The target is the UPF0102 protein Dtox_1218 from Eubacteriales.

Target sequence: MTVKKQLLGRLGESVAARYLYSKGFIIIHQNFRCRLGEIDIIAREKGVTVFVEVRSRCGSSYGLPQESVVIKKQVKLRKLAQYYIARYALTGDFRFDVVAVMFEQDNSIKLIEHFRNAF

Starting minibinder: NKDKLMAFLVEIEVDGKEYDLAIAIFPNKDGSRTADFFLYADGNIIRFTLPVEDFNSEDEESEIRKKLIEFLESEEFAEKVLEEIKKYAQ

Folding the sequences together gives this model.
Amino acid sequence: MTVKKQLLGRLGESVAARYLYSKGFIIIHQNFRCRLGEIDIIAREKGVTVFVEVRSRCGSSYGLPQESVVIKKQVKLRKLAQYYIARYALTGDFRFDVVAVMFEQDNSIKLIEHFRNAF
Amino acid sequence: NKDKLMAFLVEIEVDGKEYDLAIAIFPNKDGSRTADFFLYADGNIIRFTLPVEDFNSEDEESEIRKKLIEFLESEEFAEKVLEEIKKYAQ
Repeated sequence: MTVKKQLLGRLGESVAARYLYSKGFIIIHQNFRCRLGEIDIIAREKGVTVFVEVRSRCGSSYGLPQESVVIKKQVKLRKLAQYYIARYALTGDFRFDVVAVMFEQDNSIKLIEHFRNAF
Repeated sequence: NKDKLMAFLVEIEVDGKEYDLAIAIFPNKDGSRTADFFLYADGNIIRFTLPVEDFNSEDEESEIRKKLIEFLESEEFAEKVLEEIKKYAQ
């Protein structure tokens, strides 16, 4: 992964967290890390704990991920969420959202899309 | 618009070494702004956050970009970059 792609990923995570905060979410963790991997954003909305995957894209570049790659990331995130829930003894409802952040070629923000219950 | 999240991807030079830097600037409720910096150094991304008092909430994006570039070229910011790299290495 190129340096630019890595940096855009981190920008997208920061932008997504601020976007969710502006929509009334409570941001609990950003970039939670453990042996199993990393969760981009853990947030809470109206009593529901929300595990958020952030996807960042630049310019007119449009890449649909391979279906097998998407499934692997979803399985991994579910394992991470189970670890987090057990580690912090969380109860109640949980869900998985996706936030897509699209950047223009000049790195300005083009669009932010929030997909509730995305998987 | 003054409530908009802004993002920049730039290259800076500190002590003769070049770094790639990503910056997200966002408004606070009190009208001030905060900037998240993501510094690529030696294969790692180092995050740090600074208040950006000089970035008025009413500034146009082009004016904010100019103020940002001036700040990024300052000795104050260069010292911050070196400080953050040292902290990360610990």

Every structure and every change in binding described here is computed, and none has been measured.

The first mutant has phenylalanine in place of Tyr40 and is predicted to bind worse than the starting design, which remains the parent. Tyr40, on the binder's third strand, rests against the target's Val3 and Leu7. Phenylalanine keeps the ring and gives up only the hydroxyl, yet the mutant cannot be placed reliably on the target. The tyrosine's contacts do not explain why so small a change matters.

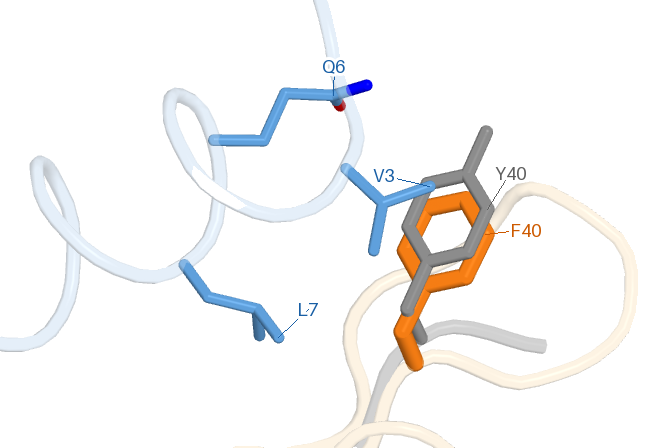
Phenylalanine in place of Tyr40 near the target's Val3, Gln6 and Leu7, with the old side chain gray, the new one orange and target residues blue. The close-ups each come from a single predicted structure, whose polar contacts are dashed; some don't hold up in repeat predictions, and the text doesn't count them.

With isoleucine in place of Ala24 and serine in place of Asp36, the binder underperforms badly in silico. In the parent, Ala24 on the second strand just grazes the target's Leu11 and Ser14, while Asp36 on the third hydrogen-bonds to that serine. No dependable complex emerges for the mutant. A branched isoleucine may crowd the target's helix, and a shorter side chain at 36 may miss the hydrogen bond, but the effects cannot be separated.

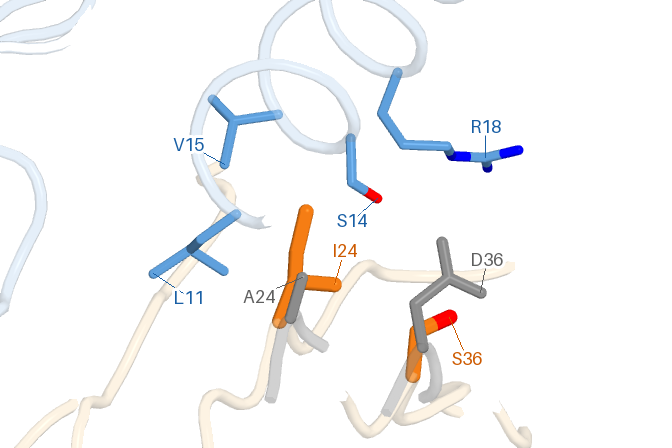
Isoleucine in place of Ala24 and serine in place of Asp36, beside the target's Leu11, Ser14, Val15 and Arg18.

Isoleucine in place of Ala7 gives a mutant that is predicted to bind better, and it becomes the parent. On the first strand, the alanine already touches the target's Leu11 and Phe103; isoleucine keeps both and reaches Ile109, probably filling a hydrophobic patch that a methyl group leaves partly empty. Nearby, binder Leu9 picks up target Leu8, and packing against target Leu11 passes from binder Ala22 to Ala24.

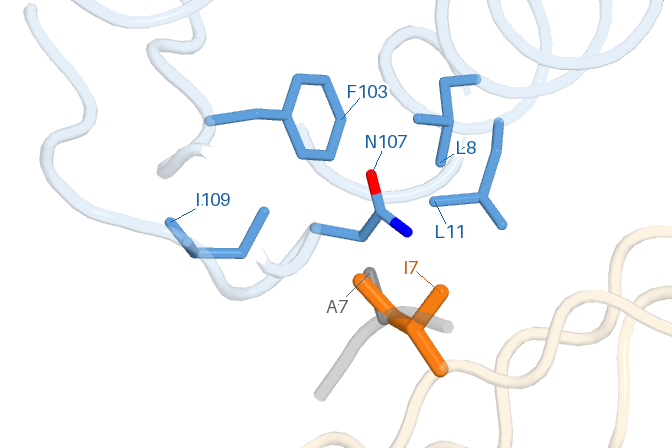
Isoleucine in place of Ala7, among the target's Leu8, Leu11, Phe103, Asn107 and Ile109.

Next come glutamate in place of Leu21 and isoleucine in place of Phe38, and this mutant is predicted to bind far worse. Leu21, on the second strand, only brushes target Leu7, whereas Phe38, on the third, lies against target Arg10 and Leu11. The mutant's position on the target is uncertain. Losing the broad aromatic face is a plausible cause, though the new charge could also unsettle the binder's sheet.

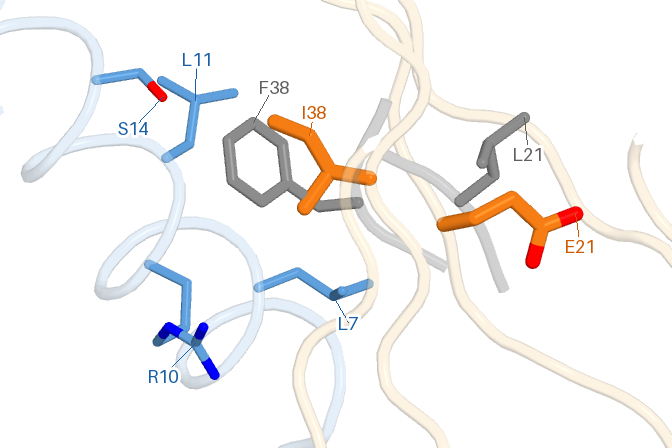
Isoleucine in place of Phe38 and glutamate in place of Leu21, overlaid on the parent's pose with the target's Leu7, Arg10, Leu11 and Ser14.

A mutant with lysine in place of Ala24 and leucine in place of Phe38 underperforms by a wide margin in silico. Both original residues pack against target Leu11, with Phe38 also covering Arg10, and without them there is no convincing docked arrangement. Lysine brings length and charge to a seemingly snug, nonpolar spot, and leucine lacks the flat ring. Either could be responsible.

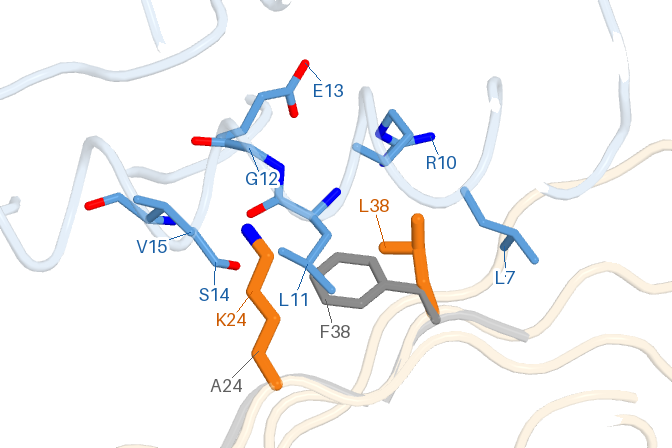
Leucine in place of Phe38 and lysine in place of Ala24, overlaid on the parent's pose with the target's Leu7 and Arg10 through Val15.

Asparagine in place of Leu9, methionine in place of Ile23 and glutamine in place of Tyr40 yield a design predicted to bind much worse. The parent's Leu9, on the first strand, meets the target's Lys4, Leu8 and Asn107, and Tyr40 covers target Val3 and Leu7; Ile23 hardly reaches target Leu11. The mutant has no well-defined binding mode, perhaps because polar amides are poor replacements against such a greasy surface.

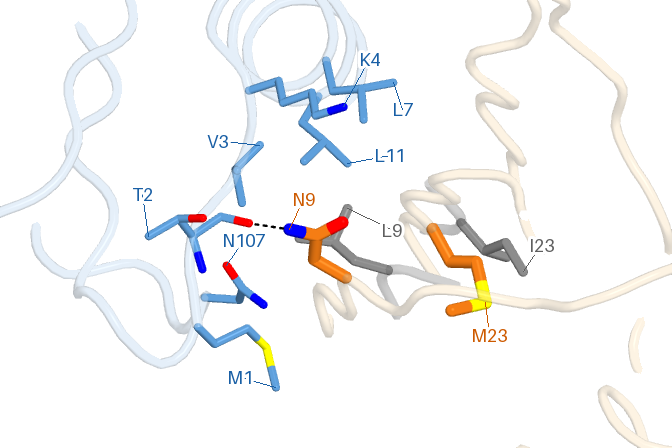
Asparagine in place of Leu9 and methionine in place of Ile23, near the target's Val3, Lys4, Leu7, Leu11 and Asn107.

With tryptophan in place of Leu9 and tyrosine in place of Phe26, the mutant greatly underperforms the parent in silico. Leu9 normally fits against target Lys4, Leu8 and Asn107, and Phe26, on the second strand, against target Ser14, Val15 and Arg18. Both replacements are larger, so crowding is a reasonable guess, but the modelled complex is too uncertain to show their contacts.

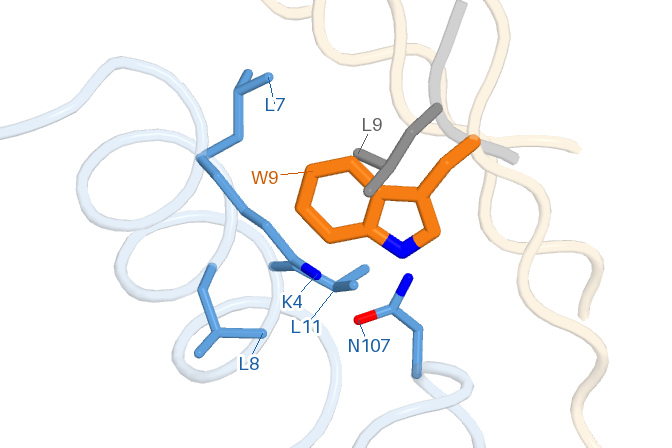
Tryptophan in place of Leu9, with the target's Lys4, Leu7, Leu8, Leu11 and Asn107.

The mutant carrying arginine in place of Leu9 and leucine in place of Ala22 is predicted to bind far worse. Arginine would put a positive charge where Leu9 lies beside target Lys4 and Leu8, and leucine would add bulk where the second strand's Ala22 already touches target Leu7. Repulsion and crowding are both possible, though there is no trustworthy pose in which to check them.

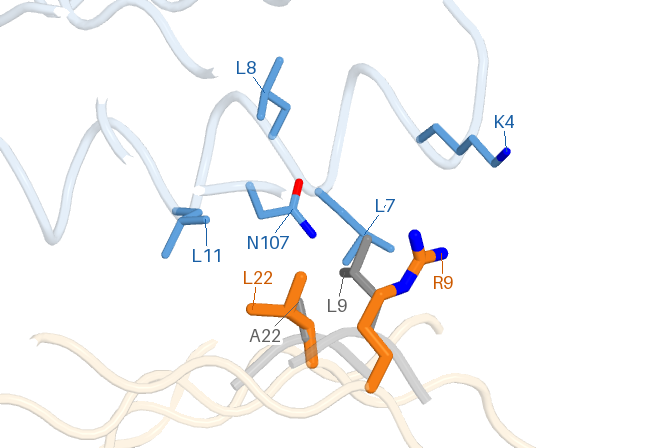
Arginine in place of Leu9 and leucine in place of Ala22, facing the target's Lys4, Leu7, Leu8, Leu11 and Asn107.

Putting glutamate in place of Phe26, glutamine in place of Pro27 and serine in place of Tyr40 makes the binder underperform severely in silico. It loses the ring against target Ser14, Val15 and Arg18, the ring against target Val3 and Leu7, and a proline that skims Arg18. Glutamate could in principle pair with that arginine, but no reliable complex appears, and the lost packing probably counts for more.

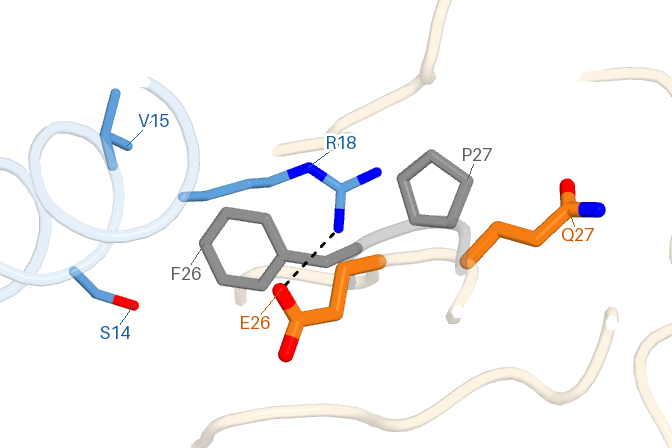
Glutamate in place of Phe26 and glutamine in place of Pro27, beside the target's Ser14, Val15 and Arg18.

Lysine in place of Glu18, glycine in place of Ala22 and lysine in place of Arg47 give a mutant that outperforms the parent in silico, and all three are carried forward. Binder position 18, on the second strand, has no lasting target contact either way. Gly22 only grazes target Leu7 and Leu11, and on the fourth strand Lys47 trades the arginine's hydrogen bond to target Ser14 for light contact with Arg10, Ser14 and Gln30.

The gains lie elsewhere: binder Ile7 reaches target Asn107, and Leu9 adds target Leu7 and Leu11. Meanwhile binder Ala24, Phe26 and Tyr40 stop packing against target Leu11, Val15 and Leu7, respectively. The sheet may be settling in a way that favors its first strand, but no single substitution can be credited.

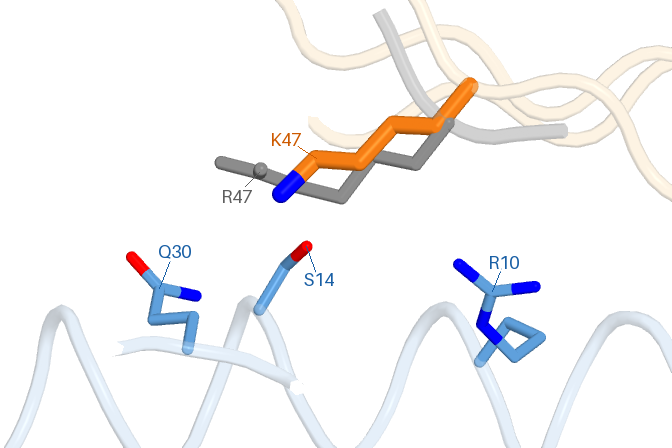
Lysine in place of Arg47, near the target's Arg10, Ser14 and Gln30.

On this parent, leucine in place of Asp20, threonine in place of Asn28 and isoleucine in place of Phe38 produce a mutant predicted to bind much worse. Leu20 extends the second strand's contact with target Val3 to Lys4 and Leu7, Ile38 exchanges target Ser14 for Leu7, and Thr28 loses a faint touch on target Arg18. That arginine gains a hydrogen bond with binder Thr34 and a salt bridge with Asp36, but loses its hydrogen bond to the Pro27 backbone. Binder Leu9 also comes off target Leu11, and Ile45 off target Gln6. Such mixed changes do not readily explain so large a drop.

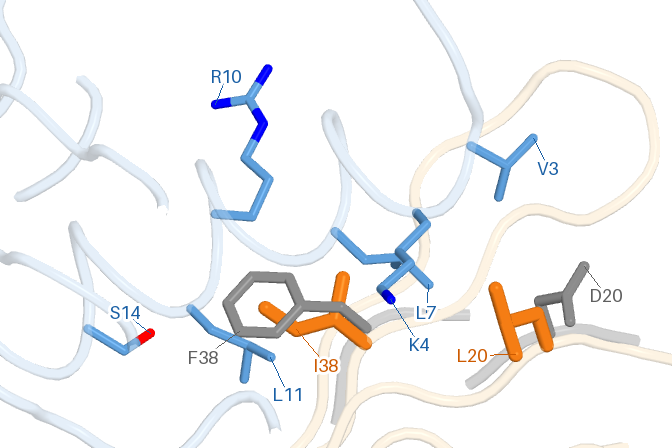
Isoleucine in place of Phe38 and leucine in place of Asp20, with the target's Val3, Lys4, Leu7, Arg10, Leu11 and Ser14.

With glutamine in place of Phe26 as its only substitution, the next mutant underperforms in silico. The ring packs against target Ser14 and Arg18, which glutamine merely brushes. Binder Lys29 finds target Tyr21, but Leu5 and Ile7 both lose target Ile109, and Phe38 loses target Ser14. This suggests that the phenyl ring helps seat its neighbors as well as making contacts of its own.

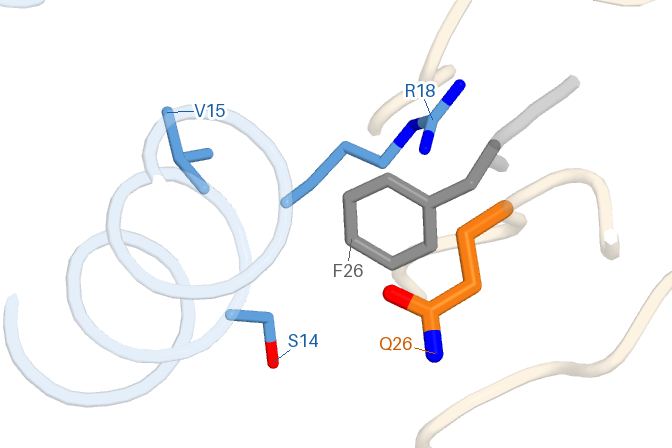
Glutamine in place of Phe26, next to the target's Ser14, Val15 and Arg18.

Given valine in place of Ala24 and lysine in place of Asn28, the design is predicted to bind worse. Valine turns a slight touch on target Leu11 into packing against Leu11 and Val15, while Lys28 makes no persistent contact. However, binder Ile7 loses target Leu11, Phe26 loses target Ser14, and the Pro27 backbone loses its hydrogen bond to target Arg18. Extra bulk at 24 may prop the surfaces apart, which would also fit the isoleucine and lysine mutants there.

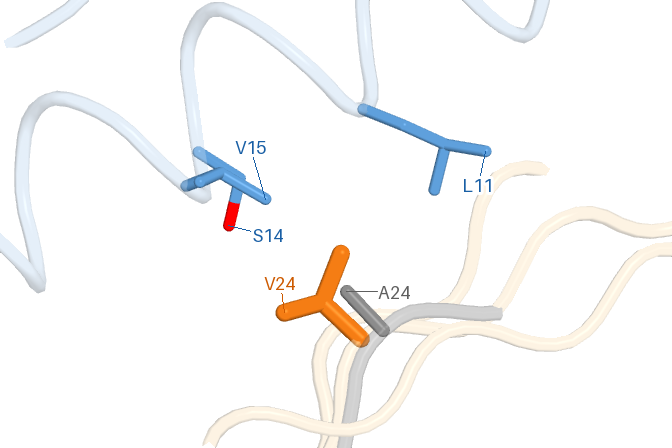
Valine in place of Ala24, facing the target's Leu11, Ser14 and Val15.

A mutant combining histidine in place of Leu9, glutamate in place of Phe38 and methionine in place of Tyr40 underperforms heavily in silico. In the parent, Leu9 now touches the target's Lys4, Leu7, Leu8, Leu11 and Asn107, Phe38 covers its Arg10, Leu11 and Ser14, and Tyr40 sits on its Val3. The mutant finds no credible fit, plausibly because polar or charged groups would be costly to bury against the target's leucines.

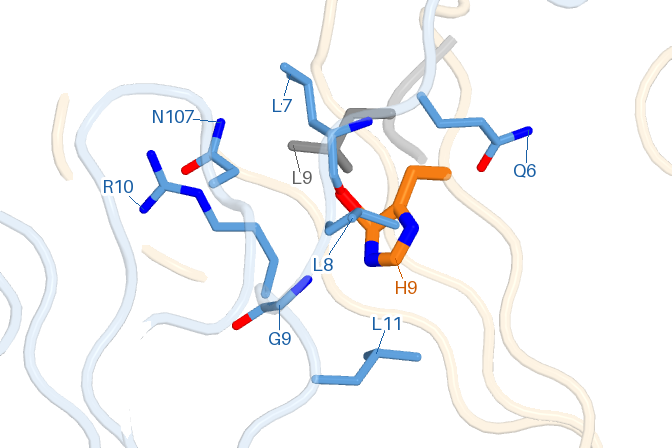
Histidine in place of Leu9, with the target's Gln6 through Leu11 and Asn107.

Isoleucine in place of Leu21 and phenylalanine in place of Ile23 make a mutant that is predicted to bind worse. Before and after, these second-strand positions only skim target Leu7 and Leu11, respectively. Binder Phe26 regains target Val15, but Ile7 loses target Leu11 and Asn107, and Leu9 also leaves Leu11. The effect looks indirect, perhaps a change in the binder's own packing that shifts the first strand.

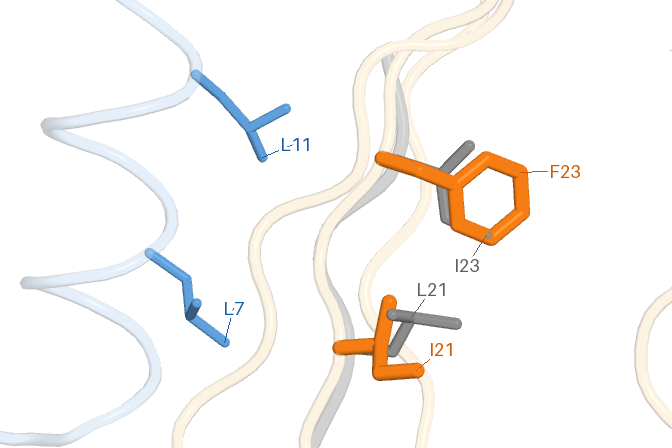
Isoleucine in place of Leu21 and phenylalanine in place of Ile23, near the target's Leu7 and Leu11.

With proline in place of Asp20 and leucine in place of Val52, the mutant outperforms in silico and becomes the parent. Proline lies against target Val3 as the aspartate does, and position 52, on the fourth strand, has no stable target contact in either form. Binder Asp36 gains packing against target Ser14. A nonpolar ring may suit the valine better than a carboxylate, or Leu52 may help within the binder; the contacts do not settle it.

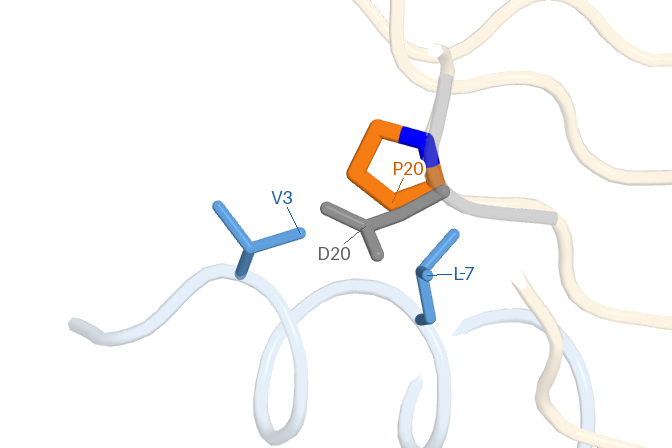
Proline in place of Asp20, beside the target's Val3 and Leu7.

The mutant with methionine in place of Leu5 and threonine in place of Ser32 is predicted to bind better, and both substitutions are kept. From its loop, Met5 retains the leucine's contacts with target Val15 and Arg18 and exchanges Ile109 for Tyr19, while binder Phe26 recovers target Val15. A flexible, sulfur-containing chain may fit well against the tyrosine ring. Position 32, on the third strand, makes no sustained contact before or after, although an indirect contribution is possible.

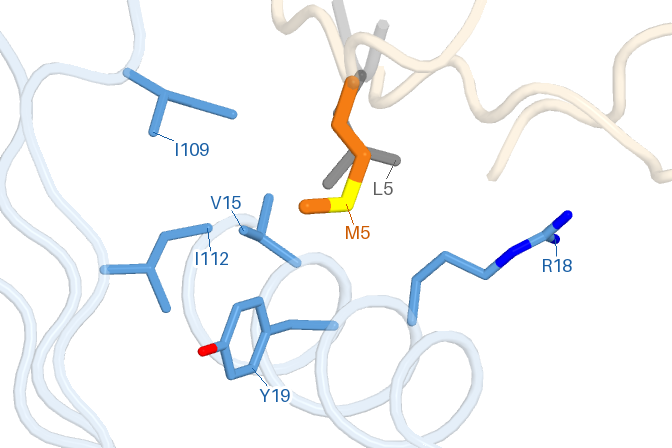
Methionine in place of Leu5, among the target's Val15, Arg18, Tyr19, Ile109 and Ile112.

This mutant is the best design of the run. It is predicted to bind far better than the start, with a confidently modelled interface, and it carries Met5, Ile7, Lys18, Pro20, Gly22, Thr32, Lys47 and Leu52 as its substitutions.

Final sequence: NKDKMMIFLVEIEVDGKKYPLGIAIFPNKDGTRTADFFLYADGNIIKFTLPLEDFNSEDEESEIRKKLIEFLESEEFAEKVLEEIKKYAQ

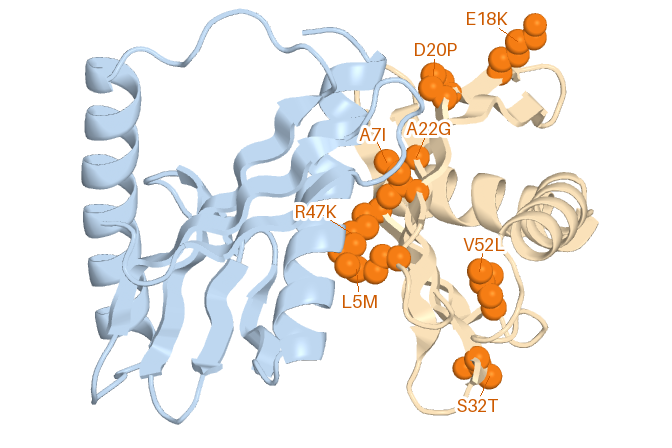
The final complex, with the target pale blue, the binder pale orange and the side chains that differ from the start as orange spheres.

For this target, the predictions favor a largely hydrophobic sheet laid along the helix from Val3 to Tyr19. At its center, the binder's Ile7 reaches target Leu11, Phe103 and Asn107, and is the one improvement shown in isolation. Beside it, binder Leu9 sits among target Leu7, Leu8 and Leu11, while phenylalanines at binder positions 26 and 38 cover the helix from Arg10 to Arg18. Toward one end, binder Pro20 and Tyr40 meet target Val3, and Ile45 meets target Gln6, Leu7 and Arg10; toward the other, binder Met5 meets target Val15, Arg18 and Tyr19. Hydrogen bonds from binder Asp36 to target Ser14 and from the Pro27 backbone to target Arg18 complete the interface.

The predictions also favor small side chains at binder positions 22 and 24. They disfavor glutamine at 26 and even phenylalanine at 40, each tested alone. Polar, charged or oversized residues at 9 and nonaromatic ones at 38 also look worth avoiding, although that evidence comes from combined substitutions. A larger side chain that adds local contacts is not favored when it comes at the cost of the first strand's packing against target Leu11.